The target was a putative quinol monooxygenase from Hyphomicrobiales.

Target sequence: VTQIHSASRRDHYRPVSGGAKMSSPTQPETYVITFHVFPDQVSRFRALLDPVLDAMRHEQTFVRSTLHVDPERRNVFQLHETWTDRENVLNVQLNRPYRAAWHENLDALLVEPRHVAIWTVARSD

Starting nanobody, numbered sequentially along its chain: QVQLVESGGGLVQPGGSLRLSCAASGFTFPILYMGWYRQAPGKQRELVARFTRRGITIYADSVKGRFTISGDNAKNTVYLQMNSLKPEDTAVYYCNAVSGDRNGYTSPENYWGQGTQVTVSS

Structure prediction before any mutation:
Amino acid sequence: VTQIHSASRRDHYRPVSGGAKMSSPTQPETYVITFHVFPDQVSRFRALLDPVLDAMRHEQTFVRSTLHVDPERRNVFQLHETWTDRENVLNVQLNRPYRAAWHENLDALLVEPRHVAIWTVARSD
Amino acid sequence: QVQLVESGGGLVQPGGSLRLSCAASGFTFPILYMGWYRQAPGKQRELVARFTRRGITIYADSVKGRFTISGDNAKNTVYLQMNSLKPEDTAVYYCNAVSGDRNGYTSPENYWGQGTQVTVSS
Repeated sequence: VTQIHSASRRDHYRPVSGGAKMSSPTQPETYVITFHVFPDQVSRFRALLDPVLDAMRHEQTFVRSTLHVDPERRNVFQLHETWTDRENVLNVQLNRPYRAAWHENLDALLVEPRHVAIWTVARSD
Repeated sequence: QVQLVESGGGLVQPGGSLRLSCAASGFTFPILYMGWYRQAPGKQRELVARFTRRGITIYADSVKGRFTISGDNAKNTVYLQMNSLKPEDTAVYYCNAVSGDRNGYTSPENYWGQGTQVTVSS
């Protein structure tokens, strides 16, 4: 089990409600993950990521995902994943066997560490 | 307290060799990879070589075949063997470590050593 919150200053979230700390399992959250991939590793990056995306869309706590590519830098990607249950993400999703190859190999593909920010969904159309 | 301790820099003639080392301590999250960057005066810091926990290595094109990165995971230590040194290799070399949750939903953090000077002069 790993922590999602603020091991770095930018990937934690702050509830503003004065004392309500029990909202995580019932509020959707979007994980915004930016990947700066070595230009010659883009095909490998997609080969490792796409099976994870294909499998995770069937999970009961999954809402949606969208993978974006920077139009000016075709080796920069941003993944938006929305899930309904943070504890399920931390304790179940991160441990799915279909993520293993992705987790084991990602670090070698990146120019710099991935960036992660977590947002609460306020509106989705 | 996180520390990255570099050693092995110095002055060398063209064609010579140096071996850099960097030992990491004080990390509370796993180290995902370590490596070396360099920065010449007036230039941006650039990746030289990276060594991951699985032993996968990455090199800048300008150093392939001349530099070899290796590591000792039991000691959280990375080494850079630099052979056939050229004047354009002159720079401050910085040890880098990236630490964080390997599972992908937290942002890993970069850590940097203070740097060690490598000077290649005729």

Every structure and change in binding described here was computed rather than measured, and reflects how a prediction model judged the interface.

## Round 1: Y105N

Y105N, in the binder's CDR3, made predicted binding far weaker. The tyrosine had rested against target Y31, V89 and L94, whereas the asparagine variant could not be placed reliably. A small polar amide was probably a poor match for that hydrophobic patch, and the starting sequence remained the working design.

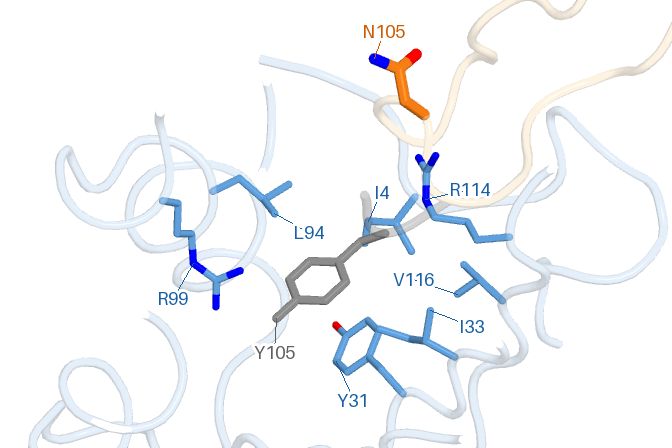
Y105N laid onto the earlier pose, with the old side chain gray, the new one orange and target residues, including Y31 and L94, blue. The close-ups each come from a single predicted structure, whose polar contacts are dashed; some don't hold up in repeat predictions, and the text doesn't count them.

## Round 2: Y33W

With Y33W in CDR1, computed binding went up. Tyrosine had contacted only target D107, while tryptophan kept that contact and also reached target E112 and P113. The larger ring seemed to bridge the target's helix and the loop after it. W33 entered the working design.

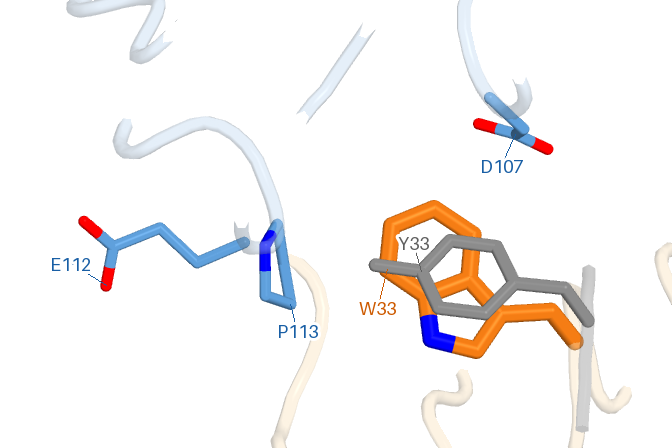
Y33W beside target D107, E112 and P113.

## Round 3: T106I

The CDR3 mutation T106I weakened predicted binding and was dropped. The threonine's backbone had hydrogen-bonded to target R114, but isoleucine only grazed target R114 and V116. Because the lost bond came from the main chain, the new side chain may have altered how the loop lay.

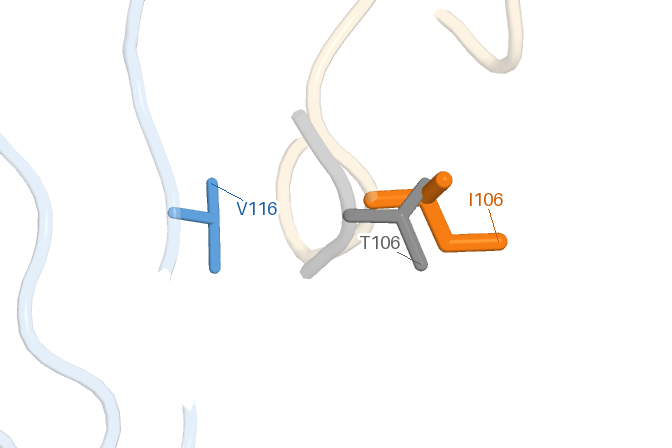
T106I next to target V116.

## Round 4: N110Y

Computed binding fell sharply with N110Y, also in CDR3. The asparagine had sat against target P113, and the variant had no dependable docked position. There may have been too little room for an aromatic ring, so N110 stayed.

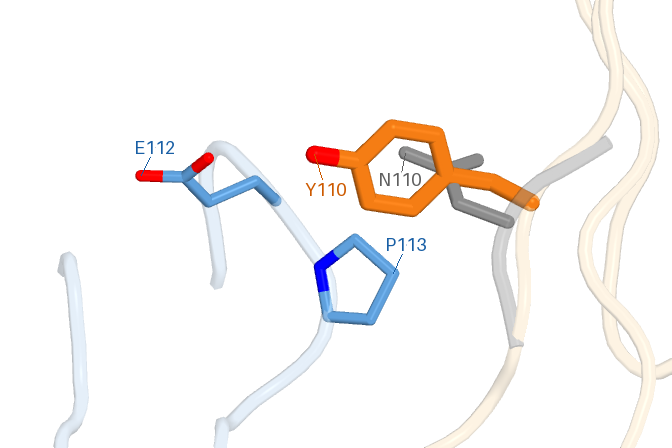
N110Y with target E112 and P113.

## Round 5: Y105Q, S107T, N110L

Together, Y105Q, S107T and N110L in CDR3 left predicted binding far weaker and were discarded. In the working design, Y105 touched target Y31, I33, V89 and L94 and hydrogen-bonded to target E81 and R99. Binder S107 bonded to the backbone of target V116, and N110 met target P113. The variant gave no trustworthy complex, and no single mutation could be blamed.

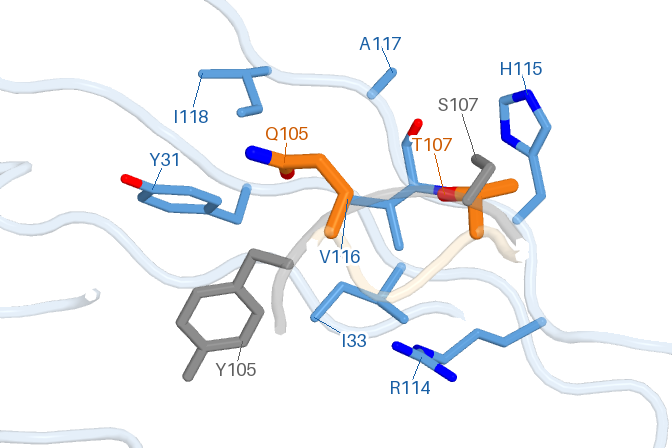
Y105Q and S107T laid onto the earlier pose, near target Y31, I33 and V116.

## Round 6: I56A

I56A in CDR2 left computed binding about the same. Isoleucine had leaned on target A108, while alanine made no lasting contact and the binder shifted. That contact appeared dispensable at this stage, but the working design kept I56.

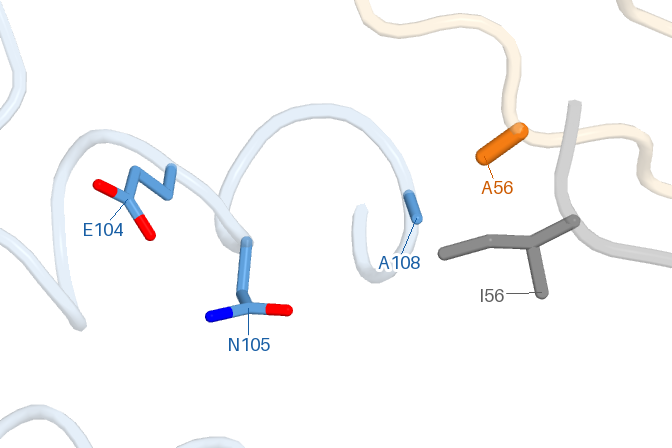
I56A near target E104, N105 and A108.

## Round 7: N103Y

Predicted binding was essentially unchanged by N103Y in CDR3. The asparagine had touched and hydrogen-bonded to target H103. In a shifted pose, tyrosine lost the bond but lay against both target H103 and L94. Added nonpolar contact perhaps offset the lost polar one, and the mutation was not kept.

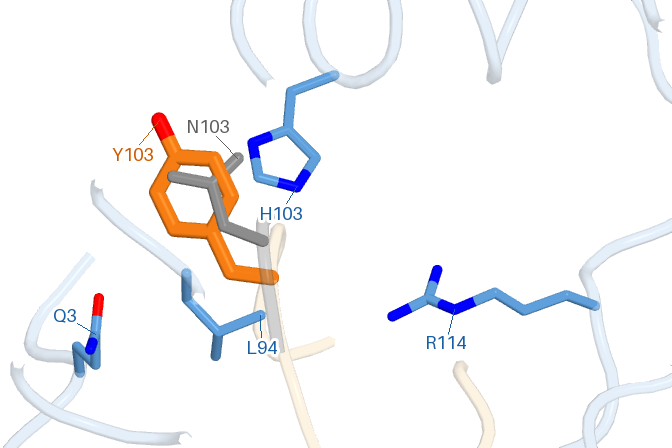
N103Y with target L94 and H103.

## Round 8: L32I, I58P, S107P

Combining L32I, I58P and S107P, one in each CDR, sent computed binding steeply down. Binder L32 had brushed target D107, I58 had rested on target A108, and S107 had bonded to the backbone of target V116. The variant could not be docked with confidence and was set aside. Proline restricts the backbone and cannot donate a hydrogen bond, so either proline could have contributed.

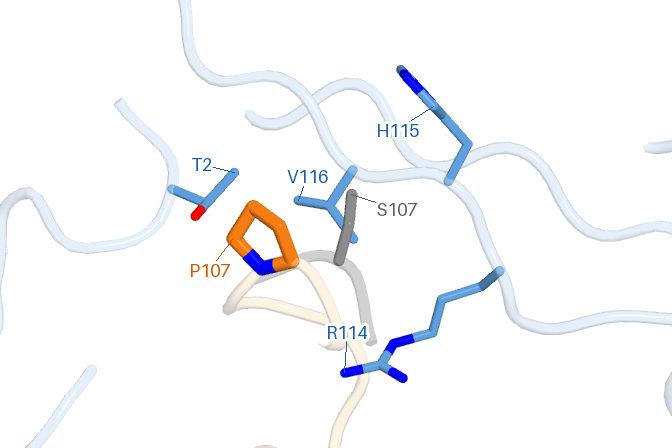
S107P beside target R114, H115 and V116.

## Round 9: N103S, Y105P, P108D

N103S, Y105P and P108D, all in CDR3, gave weaker predicted binding. Binder S103 lost the bond to target H103, and P105 touched only target Y31 and L90, without the tyrosine's hydrogen bonds. Binder D108 kept the proline's contact with target P113 and formed hydrogen bonds and a salt bridge with target R114. Elsewhere, the binder gained contacts with target F38 and L110. The losses apparently outweighed these gains, and the working design stood.

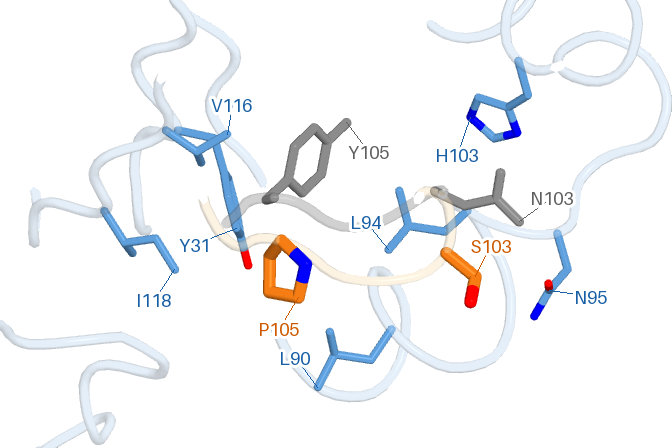
Y105P and N103S among target Y31, L90, L94 and H103.

## Round 10: T52R

Computed binding went down with T52R in CDR2, so threonine was retained. It had only skimmed target D107, and arginine did little more, brushing target D107 and A108 as the binder moved. A positive charge near an aspartate can look attractive, but no salt bridge appeared, and the long side chain may have been hard to accommodate.

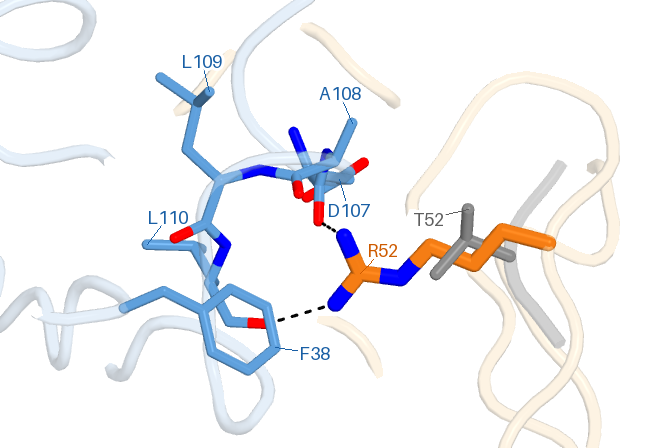
T52R near target D107 and A108, with the old binder laid onto the new pose.

## Round 11: I58P, T106V, S107L

Predicted binding was much weaker when I58P in CDR2 accompanied T106V and S107L in CDR3. The original residues had supplied, respectively, packing against target A108 and hydrogen bonds to target R114 and V116. No reliable arrangement emerged to show what became of these, and all three mutations were dropped.

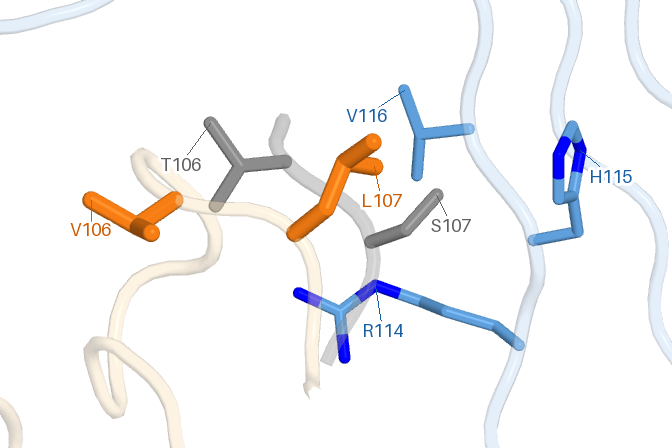
S107L and T106V laid onto the earlier pose, beside target R114, H115 and V116.

## Round 12: R54H

R54H in CDR2 made predicted binding far stronger and joined the working design. Histidine lay against target E104, as arginine had, but the binder settled differently, adding contacts from T52 to target A108 and from I56 to target N105. The compact ring may have let CDR2 fit more closely along this helix, with the benefit arising at neighboring positions.

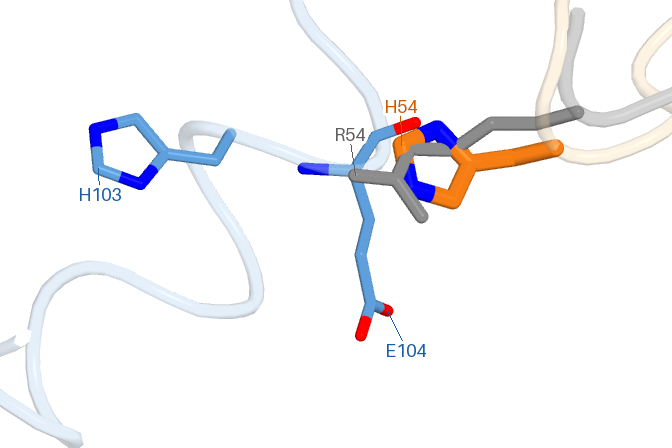
R54H next to target H103 and E104.

## Round 13: W33N

W33N in CDR1 brought a large fall in computed binding. The tryptophan had covered target D107, E112 and P113, whereas asparagine offered a hydrogen bond to the backbone of target D107. The pose changed, and binder I56 lost target A108. A polar bond seemed unable to replace the broad ring, and W33 stayed.

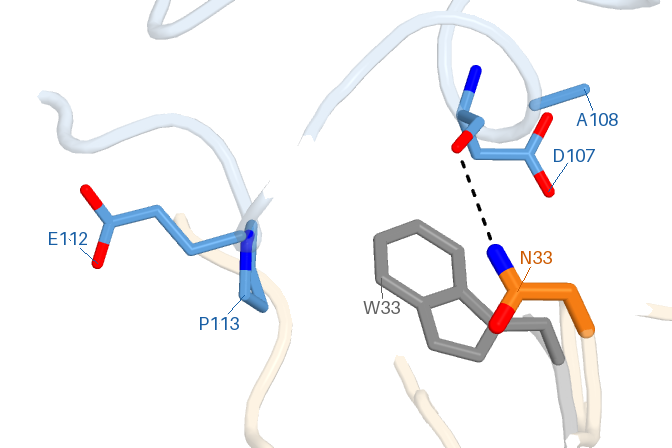
W33N with target D107, A108, E112 and P113.

## Round 14: F29T, I56L, Y105I

With F29T in CDR1, I56L in CDR2 and Y105I in CDR3, computed binding held roughly level. Position 29 had no stable contact either way, and L56 met target N105 and A108 just as isoleucine had. Binder Y105, which by now touched target S6 and L90 and shared a backbone hydrogen bond with target I4, gave way to an isoleucine against target Y31, R86, L90 and I118. The set was not adopted.

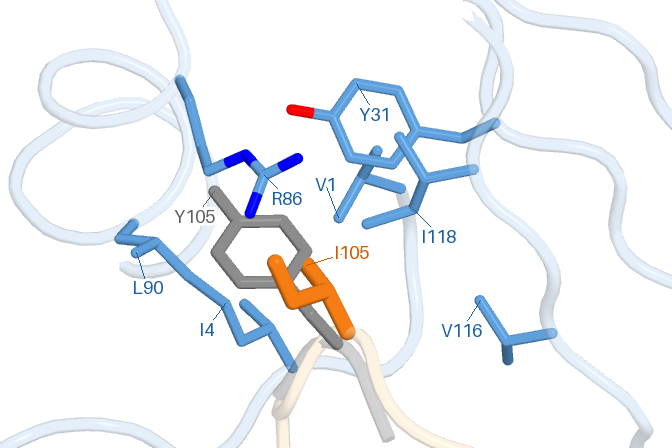
Y105I among target I4, Y31, R86, L90 and I118.

## Round 15: F29T, R102N, Y105I

F29T and Y105I, this time with R102N in CDR3, strengthened predicted binding, and all three were carried forward. The binder shifted, and I105 again traded the tyrosine's contacts for target Y31, R86, L90 and I118, a largely nonpolar setting plausibly suited to isoleucine. Positions 29 and 102 made no persistent contact before or after. This variant differed from the previous one only in having N102 and retaining I56, and the contacts did not explain its advantage.

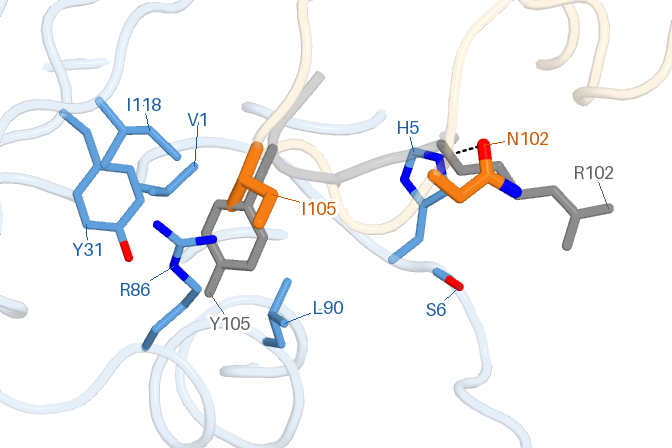
Y105I and R102N with target Y31, R86, L90 and I118.

## Round 16: S107P

On its own, S107P in CDR3 drove computed binding far down and was rejected. Serine had contacted target H115 and hydrogen-bonded to the backbone of target V116. Proline scarcely reached that valine, the binder moved, and I105 lost target I118. The serine's bond probably helped hold CDR3 against this strand.

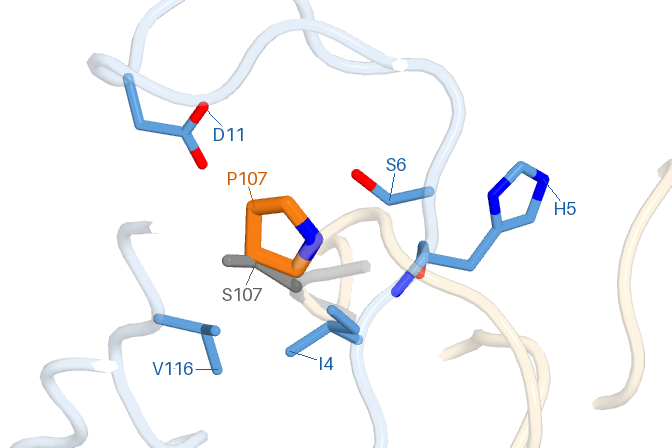
S107P near target V116, with the old binder laid onto the new pose.

## Round 17: V98I

Predicted binding became far weaker with V98I in CDR3, so valine remained. Both side chains sat against target P113, leaving the loss unexplained by the contacts. The site may have been too snug for an extra carbon.

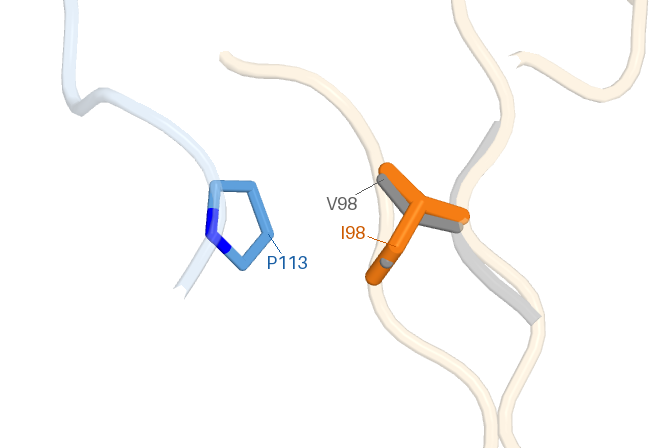
V98I beside target P113.

## Round 18: S107G

S107G in CDR3 lowered computed binding greatly and was not kept. Glycine lost the serine's contact with target H115 and its bond to target V116, only brushing target R114 and V116 in an altered pose. Since flexible glycine and rigid proline both fared badly, the missing hydroxyl was a likely common cause.

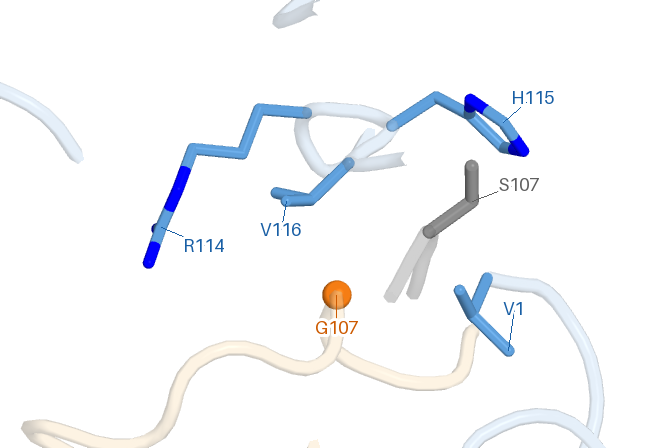
S107G near target R114, H115 and V116.

## The final design

The best design came from round 15 and carried F29T, Y33W, R54H, R102N and Y105I. Its predicted binding was far stronger than that of the starting nanobody, and its interface was modelled with confidence.

Final sequence: QVQLVESGGGLVQPGGSLRLSCAASGFTTPILWMGWYRQAPGKQRELVARFTRHGITIYADSVKGRFTISGDNAKNTVYLQMNSLKPEDTAVYYCNAVSGDNNGITSPENYWGQGTQVTVSS

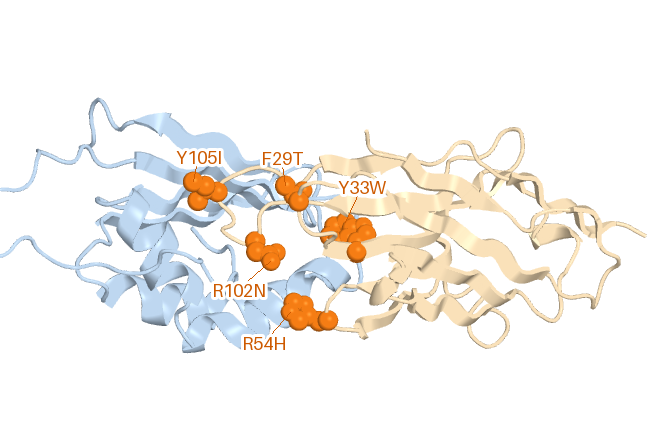
The whole final complex, with the target pale blue, the binder pale orange and side chains that differ from the start as orange spheres.

## What the predictions favored

The predictions favored a binder that followed the target from the helix at E104 to A108, around P113 and onto the strand at V116. A broad aromatic side chain suited binder position 33, where tryptophan spanned helix and loop, and histidine served much better than arginine at 54. In the final model, binder R50 also bonded to the backbone of target D107, L110 and V111, and R53 formed a salt bridge with target D107, although neither arginine was varied.

In CDR3, the models favored compact V98 and N110 against target P113, threonine at 106, and serine at 107 for its bond to the target strand. Position 105 appeared to need hydrophobic bulk, from isoleucine or tyrosine, near target Y31 and L90. The changes to avoid were small polar residues at 33 or 105, larger side chains at 52, 98 or 110, and loss of the serine at 107.